Biochemist: The target is a 16S rRNA aminocarboxypropyltransferase from the TACK group.

Target sequence: MQEPQDEINLYVYMAGECDPRRCTASKLVKFGLVKPIYKVKELPRKCIILNPMAVEVLSAKDREIAIARGIIAIDCSWKTAQDFFSKVRLRGIHRRLPKLIAVNPINFGNPHILSTAEALAASLYILGFTSQAQKIMSIFKWGPHFFEINKNVLEVSH

Starting minibinder: MSPLQRDYQEKLRNIMTIIKHYARRYGDSKFDELYEIAKAMLGKEISERFLEELSEELERIIDEQ

Computed backbone of the complex, before any changes:
Amino acid sequence: MQEPQDEINLYVYMAGECDPRRCTASKLVKFGLVKPIYKVKELPRKCIILNPMAVEVLSAKDREIAIARGIIAIDCSWKTAQDFFSKVRLRGIHRRLPKLIAVNPINFGNPHILSTAEALAASLYILGFTSQAQKIMSIFKWGPHFFEINKNVLEVSH
Amino acid sequence: MSPLQRDYQEKLRNIMTIIKHYARRYGDSKFDELYEIAKAMLGKEISERFLEELSEELERIIDEQ
């Protein structure tokens, strides 16, 4: 018997700071894999918020919150992410990701910066939504390799 | 080591990891593409020592398959 809830809600705040033609978030929106939000006031409350400045690392303990409320990623440059979170107080559960290796061509090998797609896929994998993680990464040629390259970190966190 | 030097060394290790992953799957067929992406990411020519280490690792991986 197949489980009825295999996917959770994915929201991306589109800050408009990256080139839409190169942004992984824009491609995810185009393929209907995430829900774009363009105004901070429209962001759903009590979600998991991916925040590189957060004290706590995302873990399997966050699964029930993710099921109930979903995950928010902020689509902005690394430099503006620090500025964004220092000025904007989002209500929710702030979590950072463990250190992961970026595979996308823009950040290739960067130890500090993931694309939005990589951040969401890692989050889904850590929370146990591996089919959804694979689904969102399937639209990128490099996408499936992200999981294999980072498997030791992702499996320990899983 | 300075923070900038530490960051650079970490990028090199990550790039080595990615290229080794592709080598295990495709042999050396993707190397030129990955090398050009790595060079662009690092912003300068990759050191001779890194290339020697990479060559040794690729030979080991390919020979073990």

Structural biologist: All structures and binding effects here are computed predictions, with no experimental measurements behind them.

Biochemist: Consider E10->N with H21->N, in the binder's first helix. Does the pair raise, lower, or preserve predicted binding?

Structural biologist: Lowers it. E10 forms a salt bridge with target K99 and rests on P111, while H21 hydrogen-bonds to target H145 and lies against E148 and I149. The variant has no reliable pose. Short, neutral asparagines probably cannot replace those interactions, though neither change can be singled out.

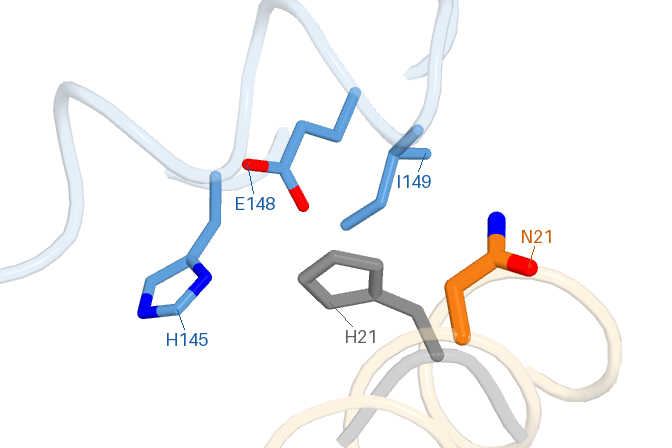
H21->N overlaid on the earlier pose, with the old side chain gray, the new one orange, and target H145, E148 and I149 blue. These views use one predicted model apiece and draw its polar contacts as dashes; some don't hold up in repeat predictions, and the text doesn't count them.

Biochemist: Is L34->T, in the second helix, bad news for binding?

Structural biologist: Yes, it is predicted to be, so the starting design remains the baseline. L34 sits against target F108, and a smaller, more polar threonine may cover that ring poorly. How this variant docks is uncertain.

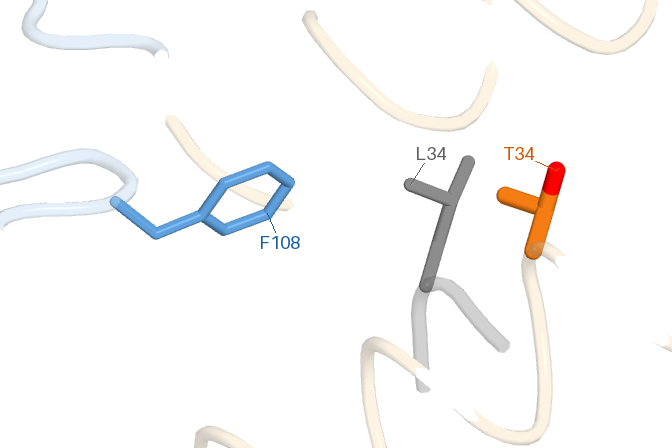
L34->T beside target F108.

Biochemist: Is the S29->R variant, also in the second helix, predicted to bind more strongly?

Structural biologist: Yes, it appears to, and it becomes the baseline. Neither serine nor arginine keeps a steady hold on the target, so the contacts don't explain the gain.

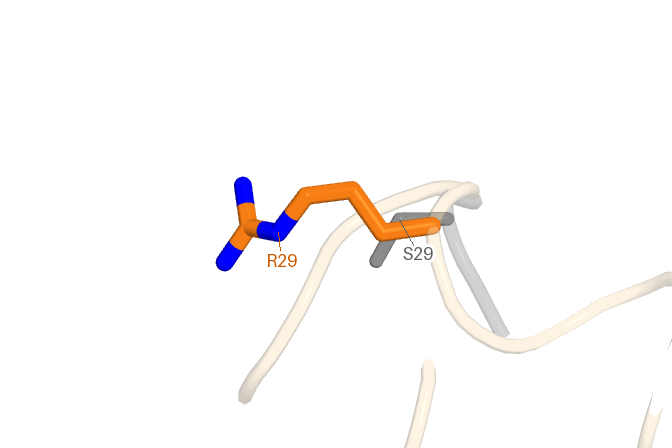
S29->R, with no target residue near enough to draw.

Biochemist: Relative to that baseline, would I18->E with Y22->H, in the first helix, be expected to raise or lower binding?

Structural biologist: Lower it sharply, most likely. I18 nestles among target I101, F108 and I149, and Y22 leans on target H145. No dependable pose emerges afterward. Burying a charge in that hydrophobic patch is a plausible cause, but this step doesn't separate the changes.

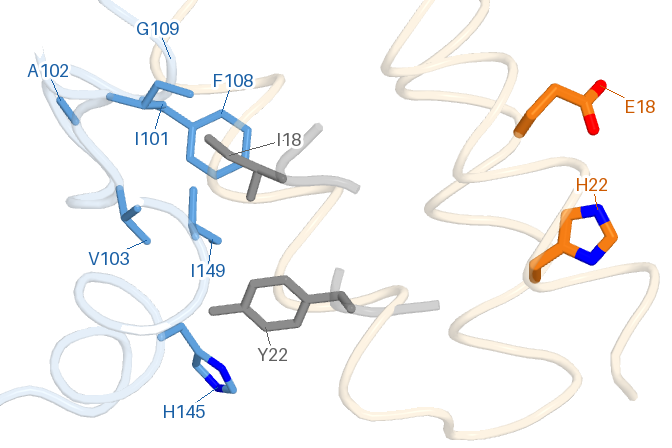
I18->E and Y22->H overlaid on the earlier pose, near target I101, F108, H145 and I149.

Biochemist: Rate I37->E, in the second helix, as positive, negative, or null for affinity.

Structural biologist: Negative, by prediction. I37 also touches target F108, whose nonpolar ring is probably a poor partner for a carboxylate. The glutamate's own placement is unresolved.

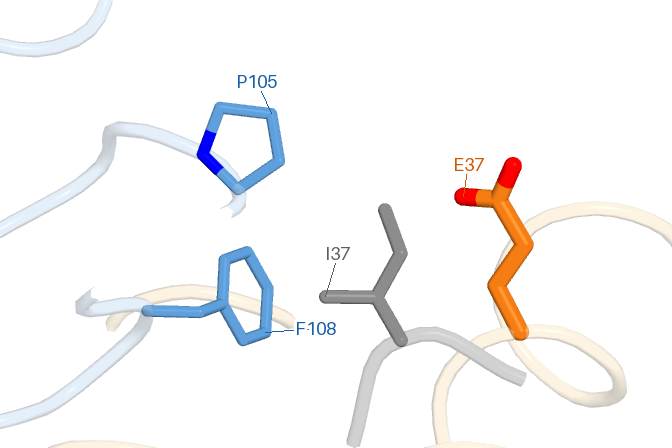
I37->E overlaid on the earlier pose, near target P105 and F108.

Biochemist: Does D7->E, early in the first helix, make this a weaker binder?

Structural biologist: Yes, a much weaker one in the model. D7 hydrogen-bonds to target H112. Glutamate keeps the charge but adds a carbon, which suggests that reach matters, although there is no trustworthy pose to confirm it.

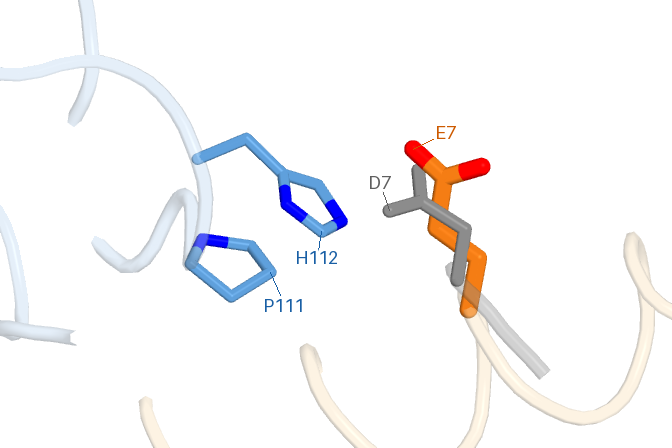
D7->E beside target P111 and H112.

Biochemist: Consider Y26->R, at that helix's far end. Does it raise, lower, or preserve binding?

Structural biologist: It lowers predicted binding greatly. Y26 lies against target H145, and a flexible, charged arginine may substitute poorly for its ring. The variant cannot be placed with confidence.

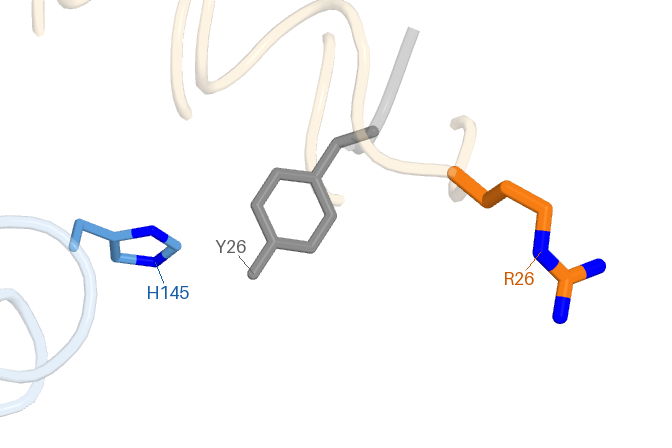
Y26->R beside target H145.

Biochemist: Is E10->D together with H21->N bad news for binding?

Structural biologist: Yes, very bad news in the prediction, with no clear docking. Aspartate may be too short for E10's salt bridge to target K99, and asparagine may lose H21's fit against target H145. Both pairs tried here include H21->N, so the role of position 10 stays open.

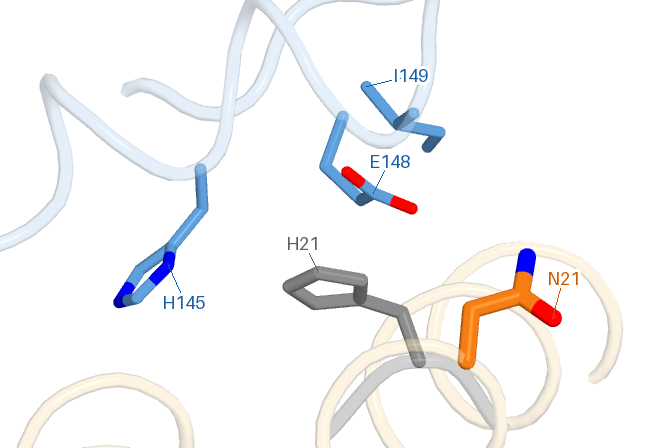
H21->N beside target H145, E148 and I149.

Biochemist: Is the R25->K variant, in the first helix, predicted to bind more strongly?

Structural biologist: No, it appears to bind far more weakly. R25 forms a salt bridge with target E148. Lysine keeps the charge yet yields no reliable pose, so arginine's longer reach or broad guanidinium group may be what counts.

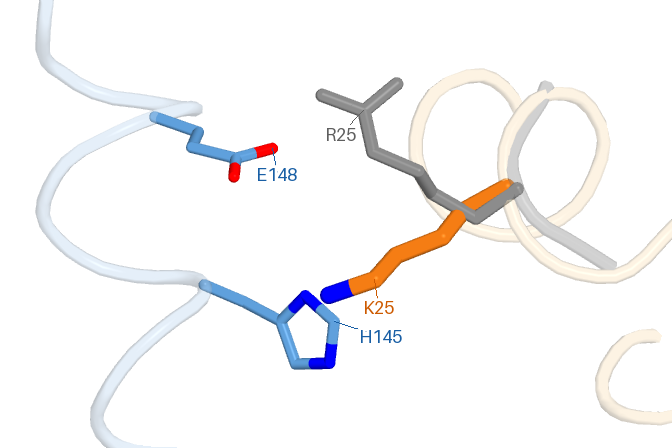
R25->K overlaid on the earlier pose, near target H145 and E148.

Biochemist: Would N14->W, midway along that helix, be expected to raise or lower binding?

Structural biologist: Lower it steeply, most likely. N14 fits against target I101 and G109 and hydrogen-bonds to the G109 backbone. Tryptophan is probably too bulky for so close an approach, though its position is uncertain.

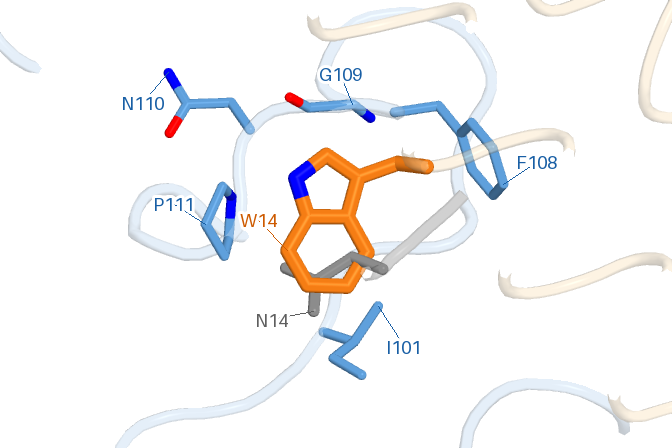
N14->W among target I101, F108, G109, N110 and P111.

Biochemist: Rate K11->Q, a turn earlier, as positive, negative, or null for predicted affinity.

Structural biologist: Positive, most likely, and it joins S29->R in the baseline. K11 only grazes target G109 and P111, whereas glutamine hydrogen-bonds to the backbone of target F108 and settles against G109 and N110. A neutral amide seems well suited to this loop's backbone. Binder T17 also gains contact with target I101, and binder A38 with target F108.

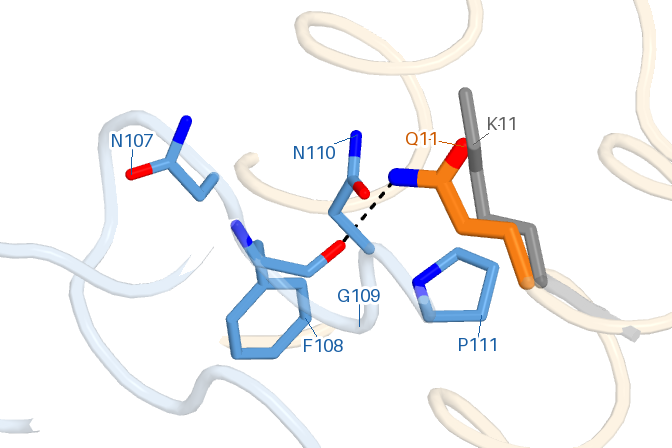
K11->Q beside target N107 through P111.

Biochemist: Does E45->F, in a binder loop, make this a weaker binder?

Structural biologist: Yes, weaker as modelled. Neither residue steadily touches the target, but the new contacts of binder T17 and A38 disappear, suggesting an indirect effect.

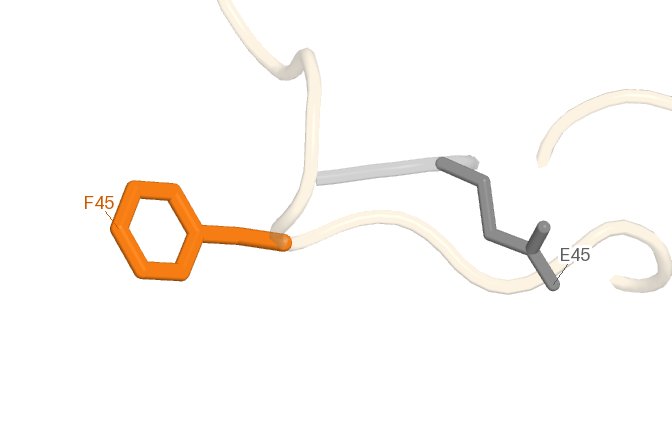
E45->F with the old binder overlaid on the new pose and no target residue near enough to draw.

Biochemist: Consider D28->N with L42->E, both in binder loops. Do they raise, lower, or preserve binding?

Structural biologist: They raise predicted binding greatly, and both enter the baseline. Neither position holds the target before or after. Elsewhere, binder S55 and L58, in the third helix, now meet target F108, and binder R25 meets target H145. Binder Y26, L34 and I37 lose their packing against target H145, F108 and P105, respectively. The helices may be seated differently, but neither change can take the credit alone.

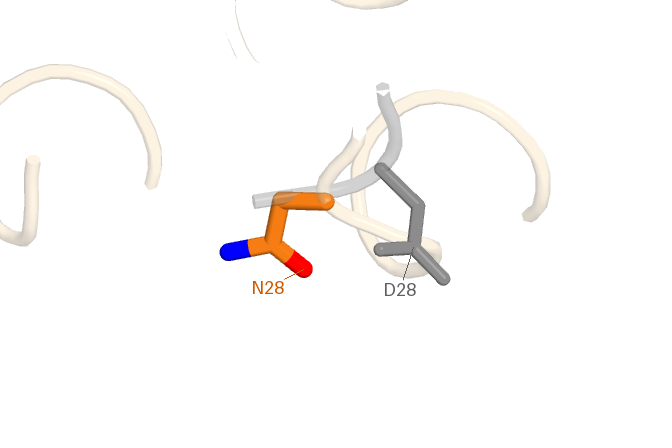
D28->N, with no target residue near enough to draw.

Biochemist: Is N14->S with Y26->R bad news for binding?

Structural biologist: Yes, the predicted loss is large. Serine still touches target I101 and G109 but drops the backbone hydrogen bond. Y26 by now only brushes target H145, and arginine finds no steady partner. Binder I62 also leaves target F108. The missing bond may matter, but Y26->R is harmful alone on an earlier baseline.

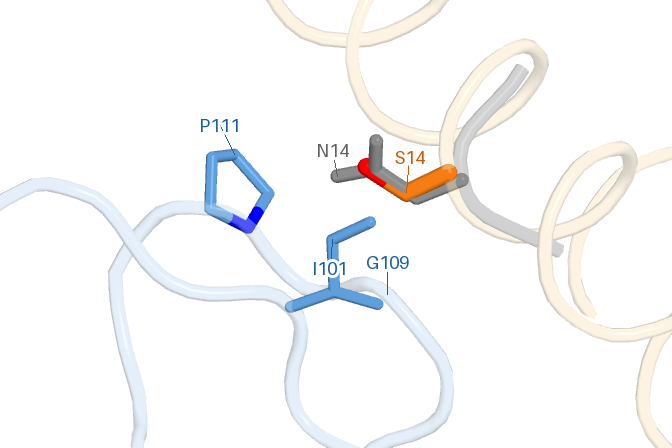
N14->S beside target I101, G109 and P111.

Biochemist: On this baseline, is the E45->F variant predicted to bind more strongly?

Structural biologist: No, it appears comparable, and E45 stays. The position again makes no steady target contact, so the earlier penalty seems to depend on the surrounding design.

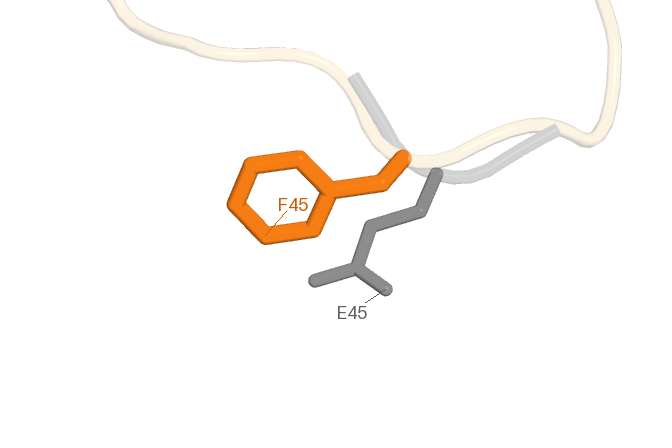
E45->F, with no target residue close enough to show.

Biochemist: Would Y22->H with E59->V, the latter in the third helix, be expected to raise or lower binding?

Structural biologist: Lower it substantially, most likely. Histidine keeps Y22's contact with target H145. E59 rests on target P105, whereas valine only skims P105 and F108, and binder I15 loses target F108. Looser packing could be responsible, through either change.

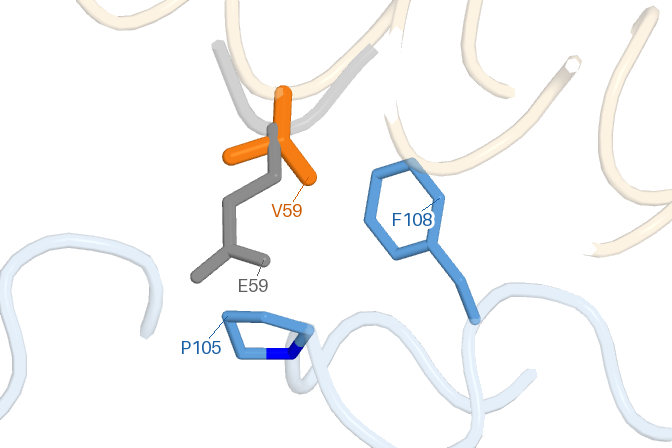
E59->V beside target P105 and F108.

Biochemist: Rate Q11->L with E59->W as positive, negative, or null for affinity.

Structural biologist: Strongly negative, by prediction. Leucine cannot make Q11's hydrogen bond to the target backbone and touches only G109. Tryptophan retains target P105 and adds W142, but binder D7 loses its bond to target H112, and binder I15 and I62 come off target F108. Added hydrophobic bulk apparently fails to repay those losses, though the changes aren't separated.

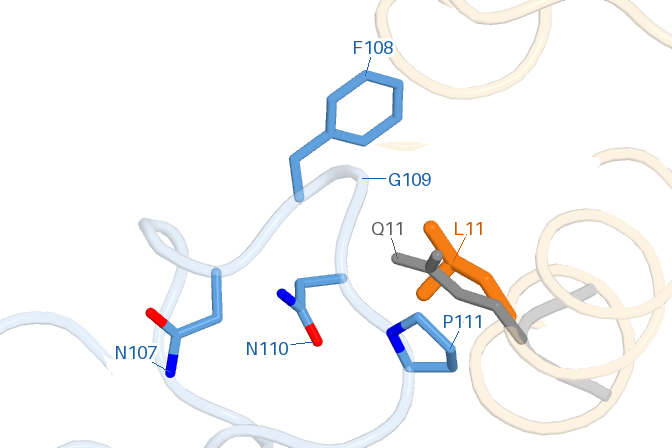
Q11->L beside target N107 through P111.

Biochemist: Which design is best overall?

Structural biologist: The one carrying S29->R, K11->Q, D28->N and L42->E. It is predicted to bind far better than the start, with a confidently modelled interface.

Final sequence: MSPLQRDYQEQLRNIMTIIKHYARRYGNRKFDELYEIAKAMEGKEISERFLEELSEELERIIDEQ

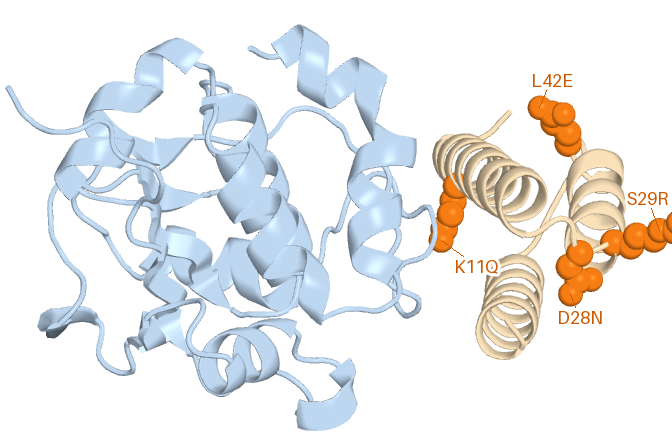
The final complex, with the target pale blue, the binder pale orange, and side chains that differ from the start as orange spheres.

Biochemist: What does this target want from a binder?

Structural biologist: The predictions favor a first helix with a hydrophobic center and closely fitted polar groups around it. Binder I15 and I18 cover target F108, with I18 also reaching I101 and I149, and binder T17 adjoining I101. From the third helix, S55, L58 and I62 add to the cover on F108, while E59 meets target P105.

Along the target's loop, they favor amides at binder 11 and 14 for backbone hydrogen bonds, aspartate at 7 for target H112, and glutamate at 10 for target K99. Against target H145 and E148, they favor the rings of binder H21 and Y22 and arginine at 25. Binder R29 and the N28/E42 pair help without steady target contact.

They disfavor acidic replacements facing target F108, great bulk at binder 14, and even charge-preserving swaps at binder 7 and 25, where side-chain length and shape appear to matter.